# Reading a nanobody interface on acylphosphatase

An exposed phenylalanine marks this site on a bacterial acylphosphatase, where a helix runs beside a lysine-rich strand. Every structure and every effect on binding described here is predicted by computation, not measured.

Target sequence: MNKELNLNISGRVQGVYFRVYAEKEANKLGLNGYVKNEGDGSVSIVAQGNKDKLDLFFEWAKHGPNMAYVKKIKMTLKDTKKDYKNFTIIY

Starting nanobody: QVQLQESGGGLVQAGGSLRLSCAASGHTDDISIRGWFRQAPGKEREFVGAIFTEVGSKSYADSVKDRFTISRDNAKNTVYLEMNNLKPEDTAVYYCAASESYERISSDPPNWDYWGQGTQVTVSS

Residues are numbered sequentially along each chain, not by an antibody scheme, and all edits are in the binder. Its CDR2 loop covers target Phe58 and Met75, CDR1 also touches Met75, and CDR3 follows the strand.

## The helix face and the strand edge

What happens with Ser57Thr in CDR2 and Tyr102Asn in CDR3?

Result: The pair is computed to be unfavorable. Originally, binder Ser57 hydrogen-bonds to target Glu59 and Lys62, and binder Tyr102 pairs backbones with target Ile73. The variant has no reliable pose, so its contacts are unknown.

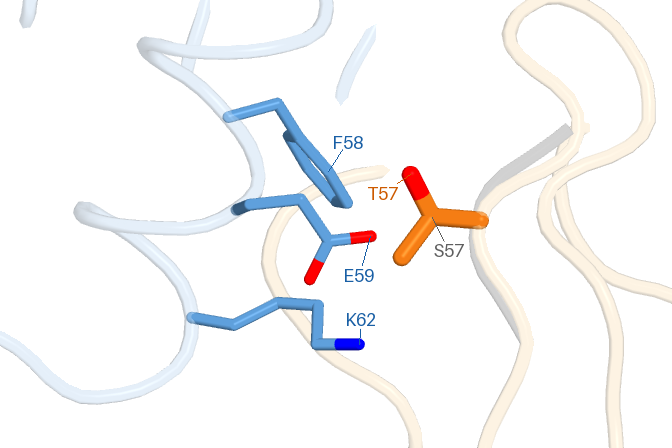
Ser57Thr overlaid on the earlier pose, with the old side chain gray, the new one orange and target Phe58, Glu59 and Lys62 blue. These views use one predicted model apiece and draw its polar contacts as dashes; a bond that most other predictions lack is treated as absent in the text.

How do Val55Arg, Ser57Lys and Ser101Phe fare together?

Result: A weaker binder is expected, with no dependable placement. Binder Val55 had rested on target Phe58 and Met75, and binder Ser101 on target Lys72 and Lys74. Long cations may suit this lysine-flanked hydrophobic patch poorly, though no edit is isolated.

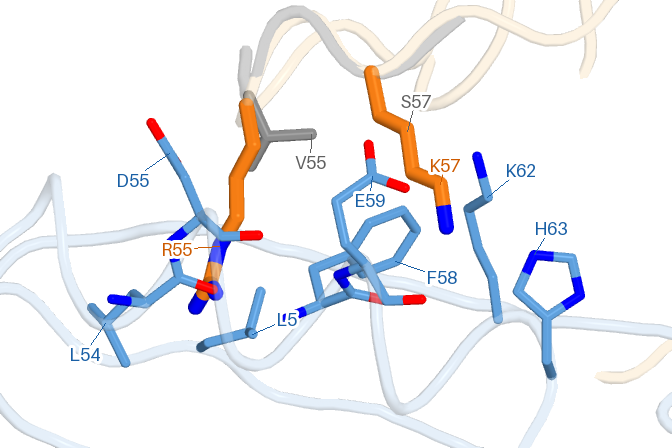
Val55Arg and Ser57Lys overlaid on the earlier pose, near target Phe58, Glu59 and Lys62.

What follows from Tyr102Ile, Glu103Tyr and Arg104Phe in CDR3?

Result: This variant is computed to be unfavorable, and its pose is uncertain. Binder Glu103 only grazed the target, but Arg104 hydrogen-bonded to the backbones of target Lys62, Val70 and Lys71. Phenylalanine cannot reproduce the side-chain bonds among these, a plausible cost.

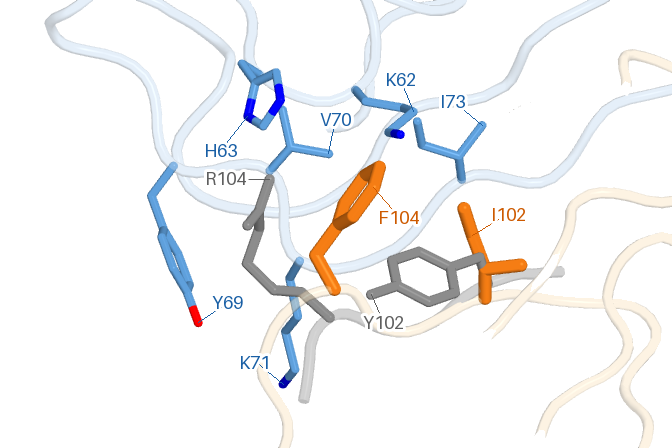
Arg104Phe and Tyr102Ile beside target Lys62, Tyr69, Val70, Lys71 and Ile73.

What does Phe52Val do alone?

Result: It is expected to give a weaker binder. This CDR2 ring lay against target Phe58 and Met75. Valine probably cannot fill that space, although no trustworthy pose confirms it.

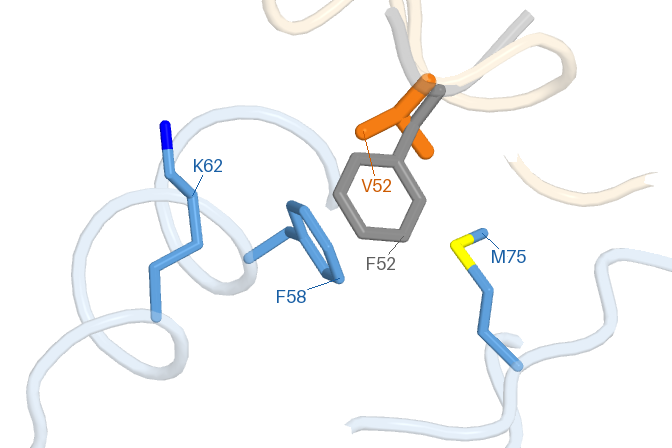
Phe52Val beside target Phe58, Lys62 and Met75.

How does Ser101Trp compare?

Result: Predicted binding is about unchanged, and the edit is not kept. Tryptophan retains target Lys72 and Lys74 and adds Ile73. The backbones of binder Glu54 and Lys58 lose hydrogen bonds to target Lys51 and Lys62, perhaps offsetting the gain.

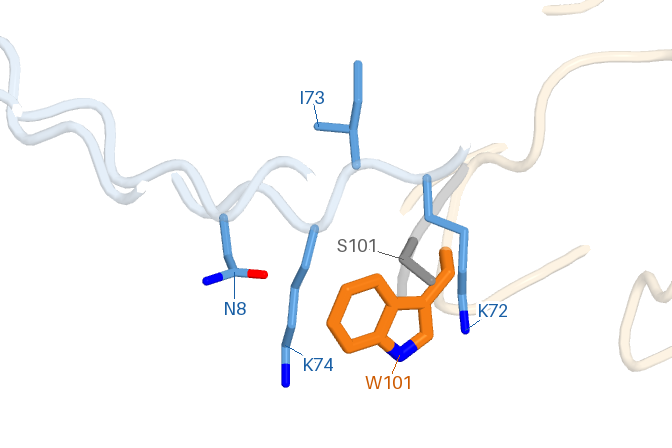
Ser101Trp beside target Lys72, Ile73 and Lys74.

## CDR2 and its neighbors

What is the effect of Ser57Thr with Ser59Gly?

Result: It is computed to be unfavorable, leaving no reliable pose. Both binder serines had hydrogen-bonded to target Lys62. Glycine removes a hydroxyl and threonine adds a branch, and either could disturb that arrangement.

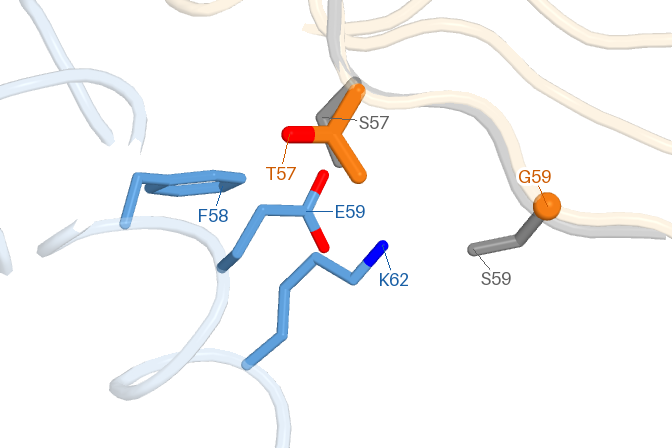
Ser57Thr and Ser59Gly overlaid on the earlier pose, near target Phe58, Glu59 and Lys62.

Where do Ser57Glu and Tyr102Trp lead?

Result: The variant is expected to be a weaker binder and cannot be placed with confidence. Glutamate may repel target Glu59, the serine's former partner. The tryptophan's own effect beside target Ile73 cannot be separated out.

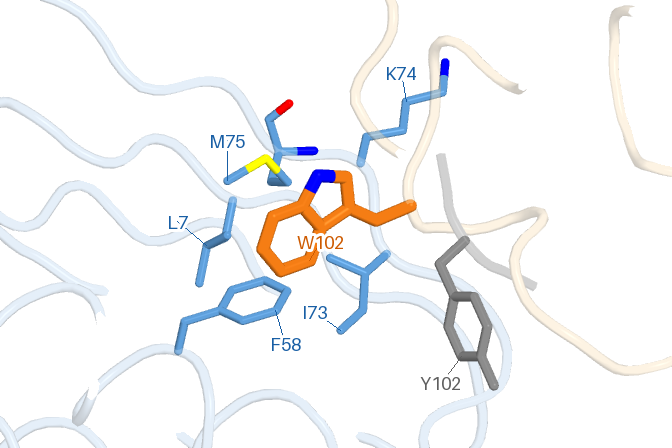
Tyr102Trp overlaid on the earlier pose, near target Phe58, Ile73 and Met75.

What about Phe52Gly with Ser101Asn?

Result: These edits are computed to be unfavorable, and the new contacts are unresolved. Losing the ring that covered target Phe58 and Met75 is a likely cause, given Phe52Val, but the asparagine may contribute.

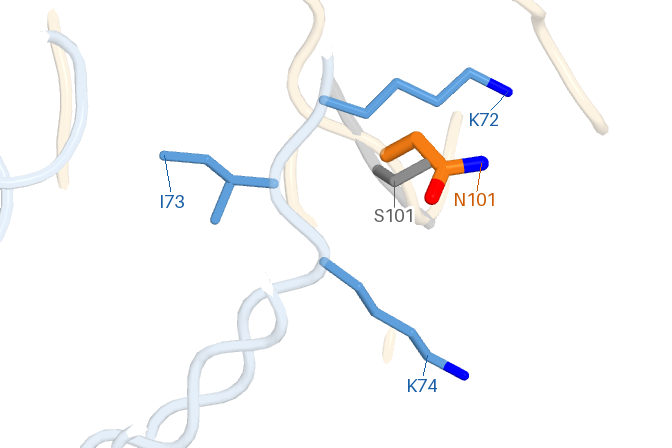
Ser101Asn beside target Lys72, Ile73 and Lys74.

How does Ser57Tyr fare by itself?

Result: A weaker binder is expected, with no settled pose. The serine fitted against target Phe58 while bonding to Glu59 and Lys62, and a large ring may not fit there.

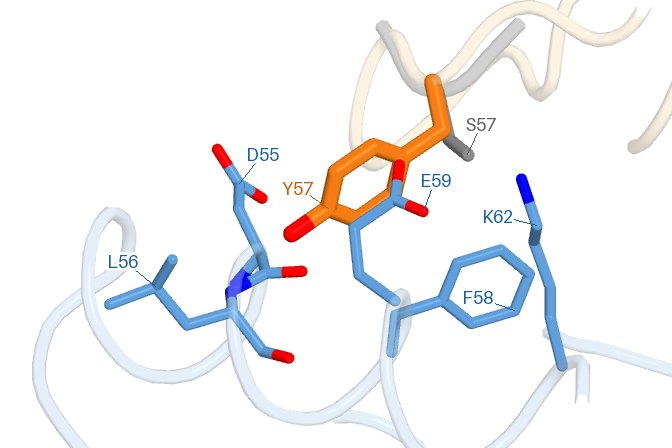
Ser57Tyr overlaid on the earlier pose, near target Asp55, Phe58, Glu59 and Lys62.

What do Val55Ile and Ser57Lys do together?

Result: They are computed to be unfavorable, so the starting nanobody remains the best design so far. Isoleucine preserves the hydrophobic character that faced target Phe58 and Met75, whereas lysine might repel target Lys62. The pose is too uncertain to tell.

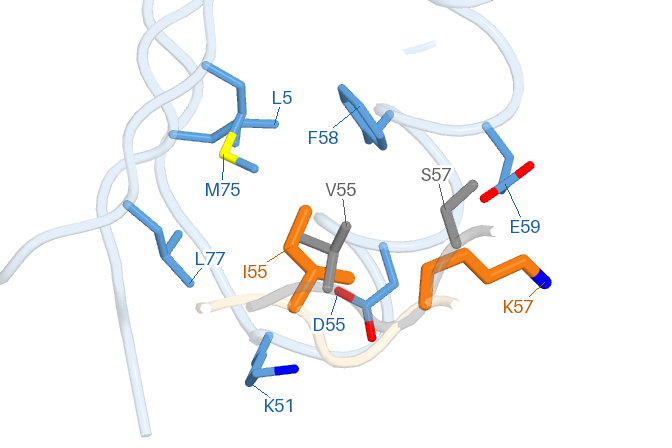
Val55Ile and Ser57Lys beside target Asp55, Phe58, Glu59 and Met75.

What comes of Glu54Lys with Gly56Asn?

Result: The pair is computed to be favorable and is carried forward. Binder residue 54 trades target Lys51 and Leu77 for Met75 and Thr76. Where glycine had no steady partner, binder Asn56 touches target Asp55 and hydrogen-bonds to it through its own backbone. Binder Phe52 also reaches target Lys62. Together these gains may outweigh the bonds that binder Lys58 and Ser59 lose to that lysine.

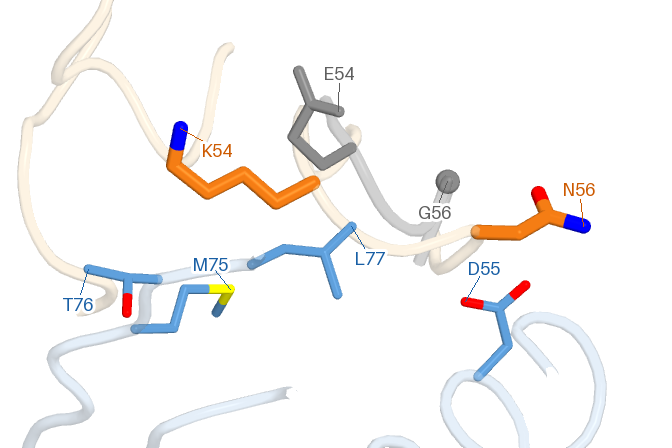
Glu54Lys and Gly56Asn beside target Asp55, Met75, Thr76 and Leu77.

## Along the strand

How do Ser32Val in CDR1 and Tyr102Trp in CDR3 compare with the best design so far?

Result: This variant is expected to be a stronger binder, and both edits are kept. Valine offers target Met75 a more hydrophobic partner than serine did. Tryptophan preserves the packing and backbone pairing with target Ile73 and extends to Lys62. Either edit could be responsible.

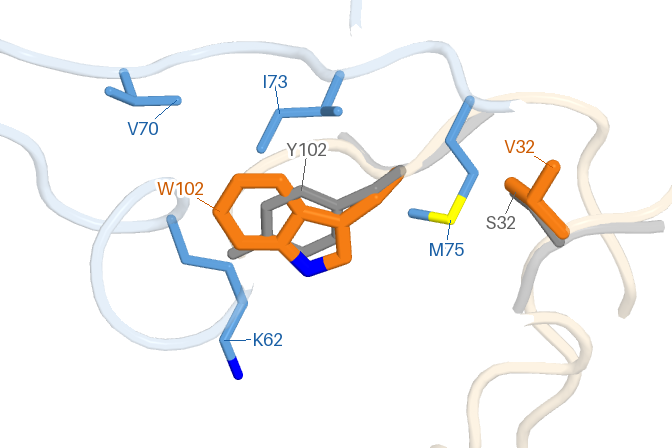
Tyr102Trp and Ser32Val beside target Lys62, Ile73 and Met75.

What does Ser101Ala change?

Result: The edit is computed to be favorable and joins the design. Serine here touched target Lys72, and alanine touches Lys74 as well, while binder Ser57 slips off target Phe58. A methyl may suit the lysines' hydrocarbon stems, but these small shifts explain little.

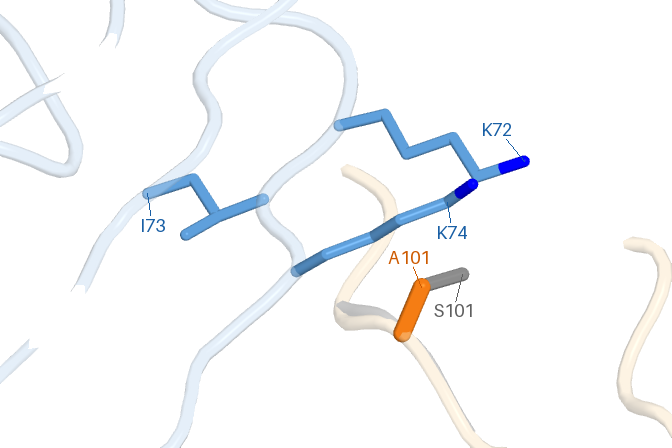
Ser101Ala beside target Lys72, Ile73 and Lys74.

## Across helix and strand

What happens with Val55Leu and Arg104Asn?

Result: A weaker binder is expected, so the variant is set aside. Leucine adds contact with target Asp55 as neighboring CDR2 contacts shift. Binder Asn104 keeps the bonds to target Val70 and Lys71 but loses arginine's bond to the Lys62 backbone, suggesting that reach matters.

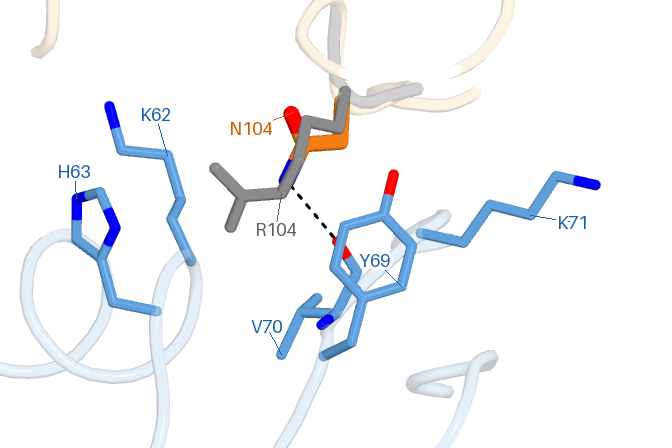
Arg104Asn beside target Lys62, Tyr69, Val70 and Lys71.

How do Val55Leu, Ser57Asn and Glu103Asp fare?

Result: The combination is computed to be favorable and becomes the best design so far. Binder Leu55 keeps target Phe58 and Met75 and adds Leu5 and Lys51. Binder Asn57 gives up target Lys62 but lies against Glu59, still hydrogen-bonded to it. Binder Asp103 stays on target Lys72 and gains a salt bridge with Lys71. No edit earns sole credit, and the gain comes despite binder framework Arg72 nearing the like charge of target Lys51.

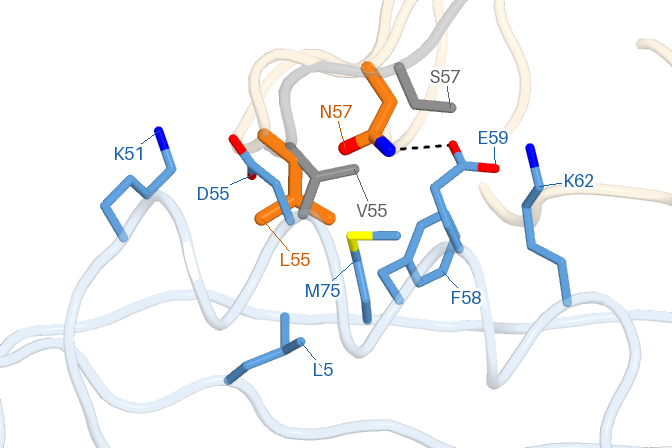
Val55Leu and Ser57Asn beside target Leu5, Lys51, Phe58, Glu59 and Met75.

What follows from Asn57Ser with Ala101Leu?

Result: The variant is expected to be a much weaker binder and is dropped. Serine regains target Lys62, and leucine meets target Lys72, where alanine had only brushed Ile73 and Lys74. However, binder Leu55 loses target Leu5, and binder Asp103 loses its salt bridge. These indirect losses may explain the fall, even though binder Arg72 moves away from target Lys51.

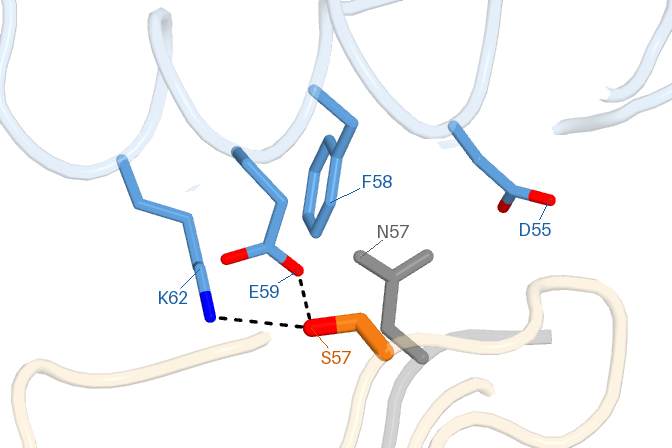
Asn57Ser beside target Phe58, Glu59 and Lys62.

## The whole interface

The best design overall carries Ser32Val, Glu54Lys, Val55Leu, Gly56Asn, Ser57Asn, Ser101Ala, Tyr102Trp and Glu103Asp. It is expected to be a far stronger binder than the starting nanobody, and its interface is predicted with confidence.

Final sequence: QVQLQESGGGLVQAGGSLRLSCAASGHTDDIVIRGWFRQAPGKEREFVGAIFTKLNNKSYADSVKDRFTISRDNAKNTVYLEMNNLKPEDTAVYYCAASEAWDRISSDPPNWDYWGQGTQVTVSS

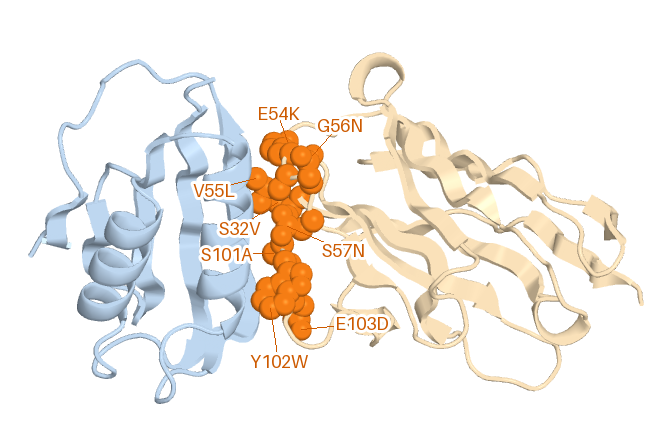
The final complex, with the target pale blue, the binder pale orange and side chains that differ from the start as orange spheres.

The predictions favor hydrophobic cover over target Phe58 and Met75: phenylalanine at binder position 52, supported by aliphatic residues at 32 and 55. Nearby, they favor lysine at binder position 54 and asparagines at 56 and 57, the latter two facing target Asp55 and Glu59.

Along the strand, they favor backbone pairing with target Lys71 and Ile73, with alanine at binder position 101, tryptophan at 102, aspartate at 103 and the long reach of arginine at 104. Among the kept edits, only Ser101Ala is tested alone, so the others are supported as combinations.

The clearest things to avoid are shrinking binder Phe52 and placing tyrosine at 57. Charged residues or threonine at 57, leucine at 101 and replacements for Arg104 are also computed to be unfavorable, though only alongside other edits.